Researcher: The target is a Bacillus histidine kinase: MYMRHNFRHRFRRKNNTLNKTTSFKDKTSSFPDHISPQVESIQKKYQEAEEQIAHLKNIIFHQERLCLVGRFAAGIAHEVRNPLTIIKGFMQLLHKDLERIDKKDYAEMVISEVNRANHIIENFLTAAKFNESSKKKVYLKQFFAEIDALIQSEALLRNIKISINLEQVDSNCATQMDSQEIKQVFLNLLKNSVEAIEDSPNKNEGYICIKVIQKNEYIKISINDNGKGMDDAVLLNLYTPFFTTKEEGTGLGMALCREIIHNHNGKIEVESEVGVGTRFDIYLNRSE

The starting minibinder is: SDSDDRNERIEKNLKELKAELIRIKKKLKELKKDTNGVTKKKFKEFIKALKRLIKLLKYLIYN

The two are predicted to dock like this:
């Protein structure tokens, strides 16, 4: 369920049901004791919307991780194959010794299991391949109209002002892209900005500005937020995949973003200052 | 979408690979029981390597 008209506004009265939920732990304790049934109904709907958004974010995060795994599939396969090859060779070397103790069948079973694991690895590599023909000519104004539609409910729910400035973009400005992959990049960057704002003193005056500039040879897309910013240690680990502590929103998805942009023959740069905010600059080639 | 289908196949394959590594580990543990000396040490090393790979796959599947 989504809440199009944003129950961010605190309405004191409306004609609504008088029923209360049985969940006393979900009510907001900052409201006066005499909350009208209409206000209670709005609060419940807001809570349900928050839960639905959180659920969808978990699904998106899981898919993001699996996309990242796909991008590094060859490395993962290599790391799994190496010990399996050694194990198989050792079983073959020990064949006579194991036969002598009536364990030849176990060695053969281990070899069979290793062969099956290698087959699963081949299926994994096949599943992880990306299709280069997924790139199409995409007009930036249409693309950013879709982005705007995707983020409206998030902006409203979080009380964050999000703006997209396309004033310097002609209606014929286009680039060759896989639009789903590039949407994933923007969703990851926006998620990072939202989290940075919520963790900052600016959470009640948070903003995210997206500006698109058409240049002669390329398109520059800037995503700027007034969140908490990043220090040098965070910036150093920004693109590190698969390692370190579980830091939601800053490193796990950024390796995928950099790889997607690189596969589009573009680049992504970051400037950040603690207490000020963060700006990501994405450069993509123009399509004629 | 093609991306969603790919992710489903990736997740399925990772789960199958994890299950297969667990089966190999169990069989190596059985073989280890009947060995001694250098051979037993080699089985212990293989079991340790498989434990690390299973942990990696769990991380990739569930985190």
């Amino acid at each position: 369920m989504y809440m199009r008209h944003n129950f961010r506004h605190r309405f004191r009265r409306k004609n609504n049901t008088l029923n209360k939920t049985t969940s006393f732990k979900d009510k907001t304790s900052s409201f006066p004791d005499h909350i009208s049934p209409q206000v209670e109904s709005i609060q419940k709907k807001y809570q349900e919307a928050e839960e639905q958004i959180a659920h969808l974010k978990n699904i998106i995060f899981h898919q993001e991780r699996l996309c990242l795994v796909g991008r590094f599939a060859a490395g993962i396969a290599h790391e799994v194959r190496n010990p399996l090859t050694i194990i198989k060779g050792f079983m073959q070397l020990l064949h006579k010794d194991l036969e002598r103790i009536d364990k030849k069948d176990y060695a053969e079973m281990v070899i069979s299991e290793v062969n099956r694991a290698n087959h699963i690895i081949e299926n994994f590599l096949t599943a992880a391949k990306f299709n280069e023909s997924s790139k199409k000519k995409v007009y930036l104004k249409q693309f950013f109209a879709e982005i705007d539609a995707l983020i409206q409910s998030e902006a409203l729910l979080r009380n964050i002002k999000i703006s997209i400035n396309l004033e310097q973009v002609d209606s014929n400005c286009a680039t060759q892209m896989d639009s789903q992959e590039i949407k994933q990049v923007f969703l990851n960057l926006l998620k990072n900005s939202v989290e940075a704002i919520e963790d900052s003193p600016n959470k009640n005056e948070g903003y995210i500005c997206i500006k698109v500039i058409q240049k002669n040879e390329y398109i520059k897309i800037s995503i700027n937020d007034n969140g908490k910013g990043m220090d040098d240690a965070v910036l150093l680990n920004l693109y590190t995949p698969f390692f370190t502590t579980k830091e939601e929103g800053t490193g796990l998805g950024m390796a995928l973003c950099r790889e997607i942009i690189h596969n589009h023959n573009g680049k992504i740069e970051v400037e950040s200052e603690v207490g000020v905010g963060t700006r990501f600059d994405i450069y993509l080639n123009r399509s004629e | 979408s093609d991306s969603d289908d790919r992710n489903e196949r990736i997740e399925k394959n990772l789960k199958e690979l994890k299950a297969e590594l667990i089966r190999i580990k169990k069989k190596l543990k059985e073989l280890k029981k009947d060995t001694n000396g250098v051979t037993k040490k080699k089985f212990k090393e293989f079991i340790k390597a498989l434990k690390r790979l299973i942990k990696l796959l769990k991380y990739l599947i569930y985190n």

Modeller: All structures and binding effects here are computed rather than measured.

Researcher: Would one anticipate the T39P variant to bind less well than the starting design?

Modeller: No, one would anticipate far better binding. In this binder loop, proline rests against target F90 as threonine does. Binder T35 gains contact with target I101, while binder K27 loses target V110. Proline restricts the backbone, so it may steady the loop. This variant becomes the parent sequence.

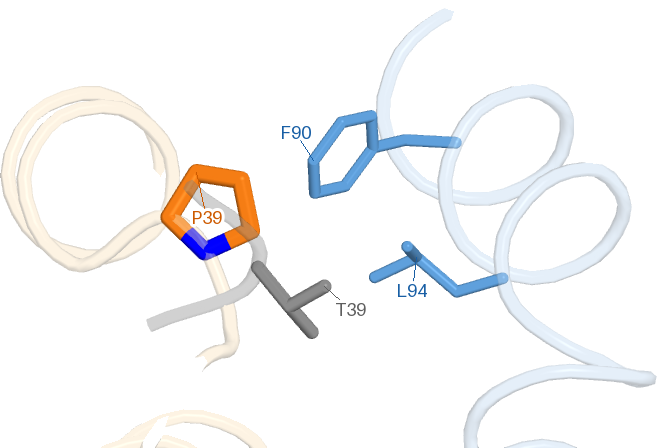
T39P beside target F90 and L94, with the old side chain gray, the new one orange and target residues blue. The close-ups each come from a single predicted structure, whose polar contacts are dashed; the description keeps to bonds found in a majority of the models.

Researcher: Tighter or looser binding after E30V?

Modeller: Looser, by prediction, so the parent sequence stays. Both side chains lie against target Y106 from the binder's first helix. A few contacts shift elsewhere, but none clearly explains the decline.

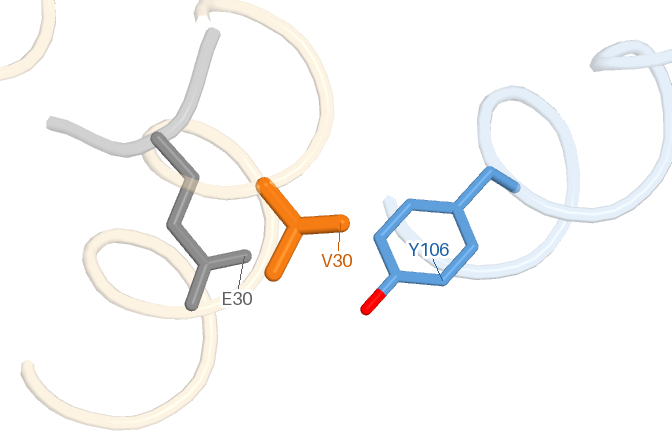
E30V beside target Y106.

Researcher: Suppose A49P were present. Would this become a poorer binder?

Modeller: Yes, a far poorer one is predicted, with no reliable placement on the target. Binder A49, in the second helix, only grazes target P83. Proline cannot donate a backbone hydrogen bond, so it probably disrupts that helix.

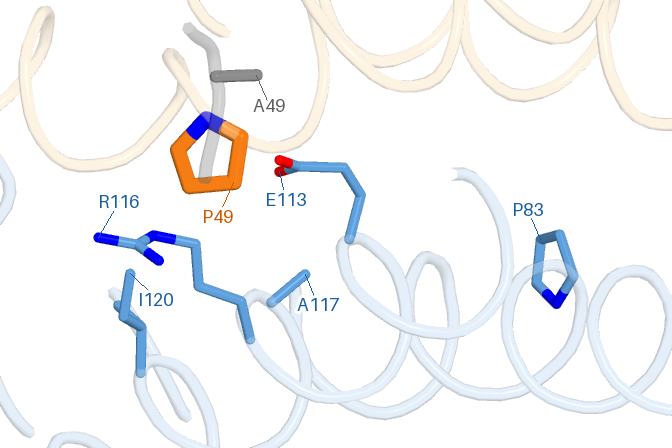
A49P with target P83, E113 and A117.

Researcher: Would one expect E20S to bind less well than the parent sequence?

Modeller: Yes, weaker binding is expected. Binder E20, in the first helix, forms a salt bridge with target R116 and lies against target A117, I120 and the like-charged E113. Serine loses the bridge and only skims the other three, which may outweigh any relief from repulsion here.

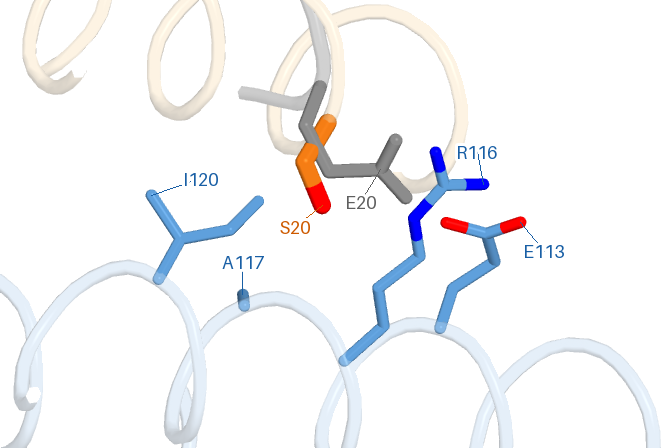
E20S among target E113, R116, A117 and I120.

Researcher: Tighter or looser after E16D+E20W+L56F?

Modeller: Far looser in the prediction, with no dependable pose. In the parent sequence, binder E16 and E20 meet target I120, and binder L56, in the second helix, meets target F242 and L252. Tryptophan may crowd its site, but its effect is not isolated.

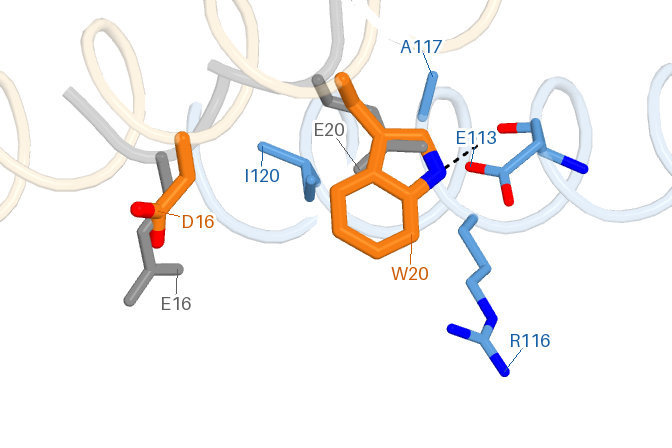
E16D+E20W near target E113, R116, A117 and I120.

Researcher: Would D5T+E20S+K51N make a poorer binder?

Modeller: No, a better one is predicted, and it becomes the parent sequence. Binder positions 5, in a loop, and 51, in the second helix, have no lasting target contact before or after, and S20 again gives up the bridge. Binder R6 gains a salt bridge to target E181, and binder K27 and L31 reach target V110 and K103, while the second helix loses some packing. Since E20S alone fares worse, one or both of its companions probably help indirectly.

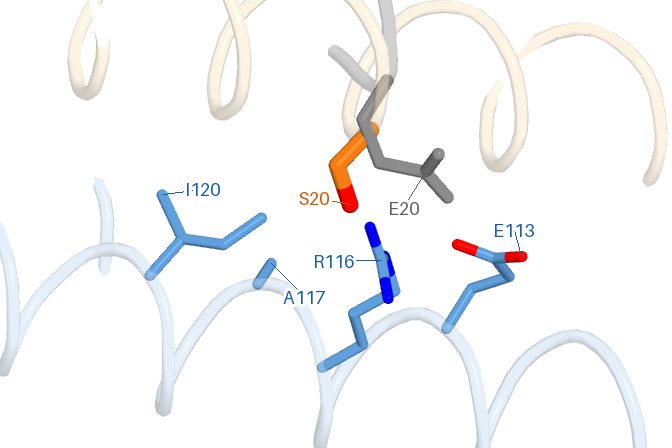
E20S facing target E113, R116, A117 and I120.

Researcher: Would one anticipate weaker binding from I10Y+D34Q+Y59D?

Modeller: Yes, much weaker binding is anticipated, and the placement is uncertain. Binder I10, in the first helix, nestles among target V69, F124 and A128, where tyrosine may be too large. Glutamine cannot keep the salt bridge from binder loop residue D34 to target K103. Binder Y59, in the second helix, only brushes target R65. Any of these edits could contribute.

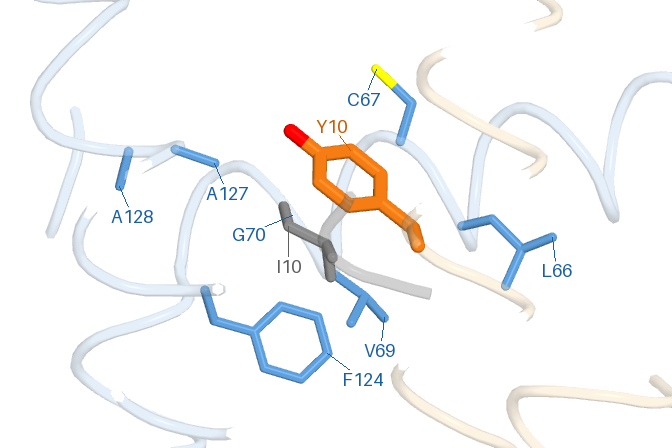
I10Y near target V69, F124, A127 and A128.

Researcher: Tighter or looser after R9I+L17R+L53I?

Modeller: Far looser, as modelled, and in a different pose. Binder position 17, in the first helix, leaves target V80, A117, I120 and I121 for P83, I86 and I87. Position 53, in the second, moves from target V80 and P83 to E113 and V114, and position 9 loses its faint touch on target A127. The cost of burying arginine in a nonpolar patch may drive the rearrangement.

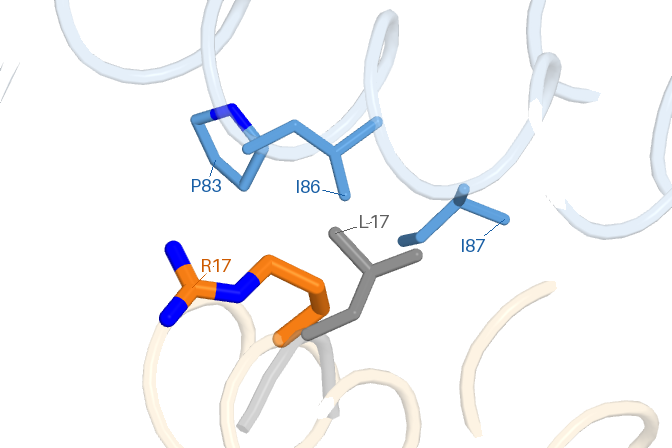
L17R with target P83, I86 and I87, the old binder laid onto the new pose.

Researcher: Suppose R6G+L21N+Y59F were present. Would binding suffer?

Modeller: Yes, a large loss is predicted, with no trustworthy pose. Binder R6, early in the first helix, touches target F130, hydrogen-bonds to the backbone of target A128 and pairs with target E181. Further along, binder L21 covers target V80 and L84. Glycine removes a side chain and asparagine suits a nonpolar surface poorly, so either could matter more than the hydroxyl lost at position 59.

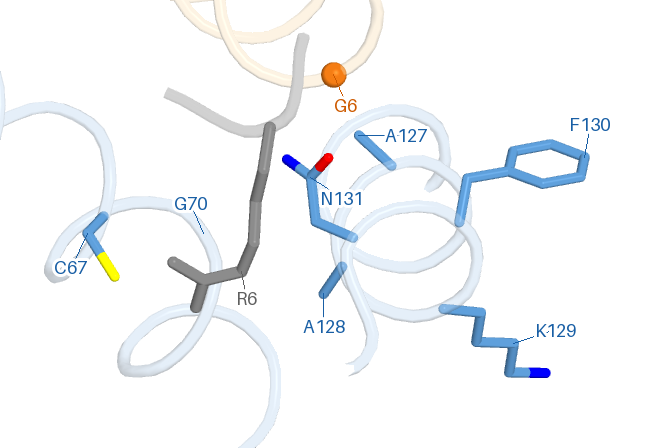
R6G near target A127, A128 and F130.

Researcher: Would one expect E11R to bind less well?

Modeller: Yes, far weaker binding is expected. Binder E11, in the first helix, hydrogen-bonds to target H62 and leans on target L66, while arginine keeps no steady contact. This single edit suggests that the site favors a hydrogen-bond acceptor over a long, positive side chain.

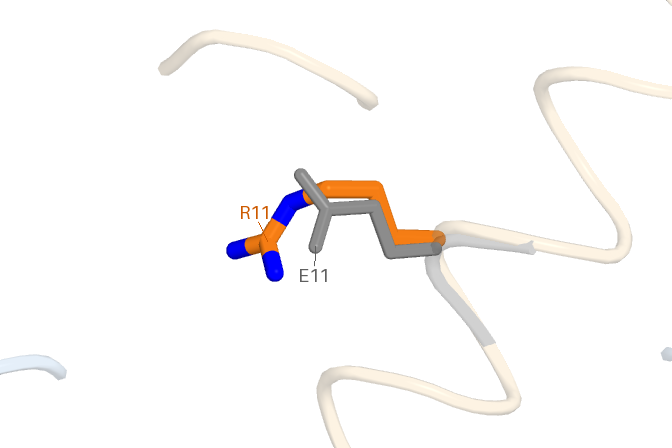
E11R, with the old binder laid onto the new pose.

Researcher: Tighter or looser after L56P?

Modeller: Neither, really: predicted binding is about the same, and the edit is not kept. Binder L56 has no stable target contact in the current parent sequence, whereas proline meets target F242 and T250. Contacts elsewhere come and go, and the gains may offset the losses and any strain late in the second helix.

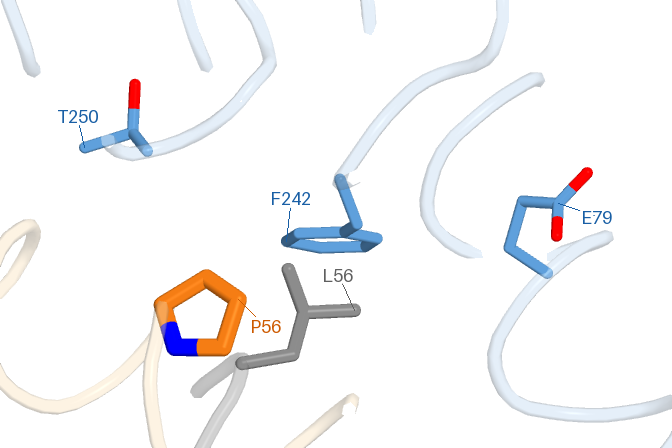
L56P with target E79, F242 and T250.

Researcher: Would N13L+S20W+R23N make a poorer binder?

Modeller: Yes, a much poorer one is predicted, without a convincing pose. Along the first helix, binder N13 contacts target N123 and F124, while binder R23 forms a salt bridge with target E113 that asparagine cannot make. Both variants with W20 fare badly, which hints at crowding, though neither isolates it.

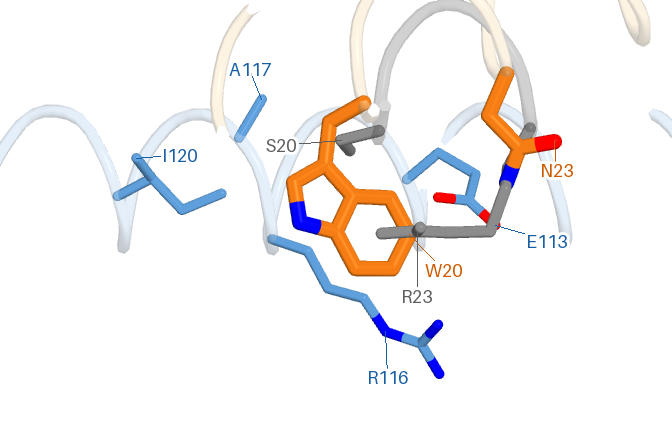
S20W+R23N near target E113, R116, A117 and I120.

Researcher: Would one anticipate weaker binding from R6F+L17Y+D34I?

Modeller: Yes, far weaker binding is anticipated, and no clear pose emerges. The binder loses the charges that pair with target E181 and K103. Tyrosine also brings bulk and a hydroxyl where binder L17 fits against target V80 and I121. These possible costs cannot be separated.

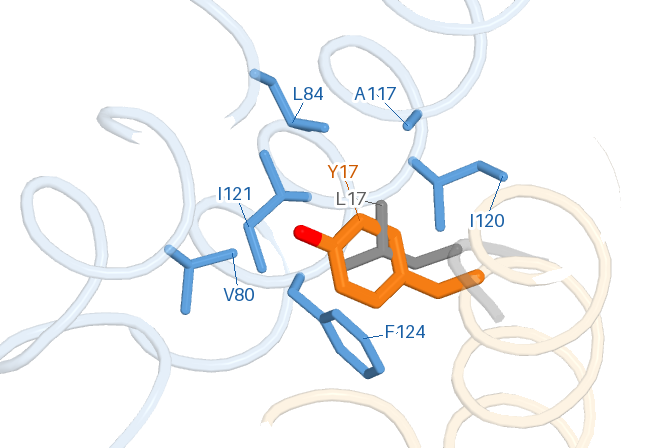
L17Y among target V80, A117, I120 and I121.

Researcher: Tighter or looser after R6F+I24W+G37A?

Modeller: Far looser, by prediction, again with uncertain placement. Phenylalanine cannot make the polar contacts of binder R6. Binder I24, in the first helix, sits against target E113 and V114, where tryptophan may not fit. Binder G37 has no steady target contact, but its loop may need glycine's flexibility.

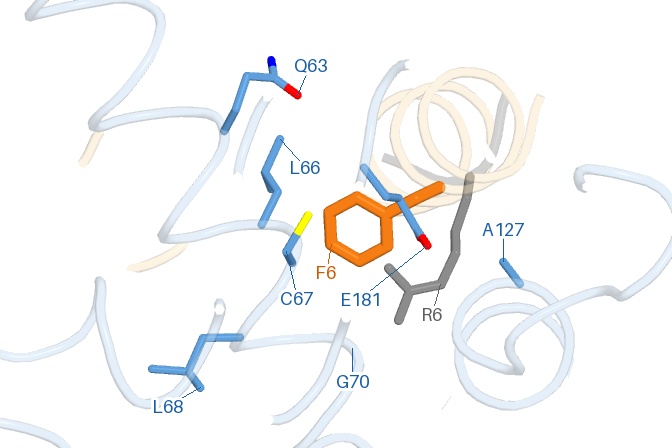
R6F near target L66, A127 and E181, the variant laid onto the earlier design's pose.

Researcher: Suppose R23K+K27H+N63G were present. Would this become a poorer binder?

Modeller: No, a better one is predicted, and the edits are kept. Binder K23 still touches target E113, but without the salt bridge. Binder H27, also in the first helix, keeps target M109 and V110 but loses Y106, and the terminal G63 loses a backbone hydrogen bond to target R65. Binder L14 gains target V69, while the bridge from binder R6 to target E181 disappears. These changes, mostly losses, do not explain the improvement.

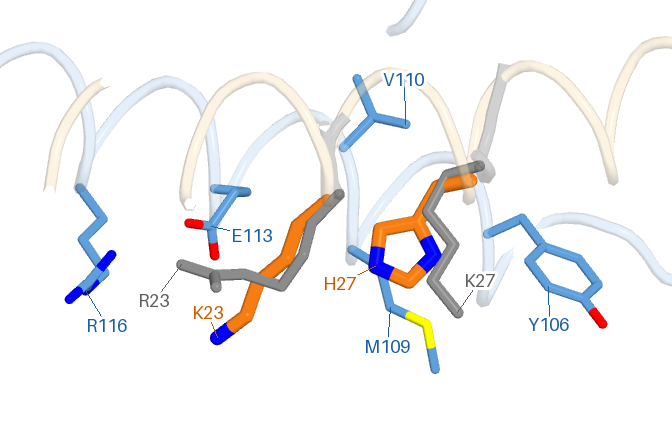
R23K+K27H near target Y106, M109, V110, E113 and R116.

Researcher: Which design is best overall?

Modeller: The one carrying D5T+E20S+R23K+K27H+T39P+K51N+N63G, predicted to bind far better than the start, with a confidently modelled interface: SDSDTRNERIEKNLKELKASLIKIKKHLKELKKDTNGVPKKKFKEFIKALNRLIKLLKYLIYG

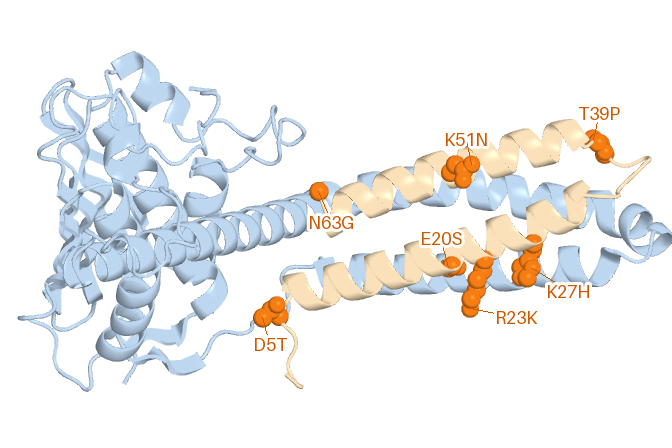
The final complex, with the target pale blue, the binder pale orange and side chains that differ from the start as orange spheres.

Researcher: What does this target want from a binder?

Modeller: The predictions favor two helices presenting a nonpolar face. Binder I10, L14, L17, L21, I24 and L28 supply medium-sized aliphatic side chains to a surface including target V69, F124, V80, V114 and I87. Binder F43, F46, L50 and L53 extend that face, though none of these positions is tested alone.

Single edits support proline at binder position 39, beside target F90, and glutamate at 11 and 30, beside target H62 and Y106. Arginine at binder position 6 appears worth keeping, and serine at 20 is favored only alongside other edits.

The predictions disfavor proline at binder position 49, although 56 tolerates it, as well as arginine at 11 and valine at 30. Less certainly, because the edits come in groups, they disfavor large aromatics at 10, 17, 20 and 24, and charged or polar replacements for the leucines at 17 and 21.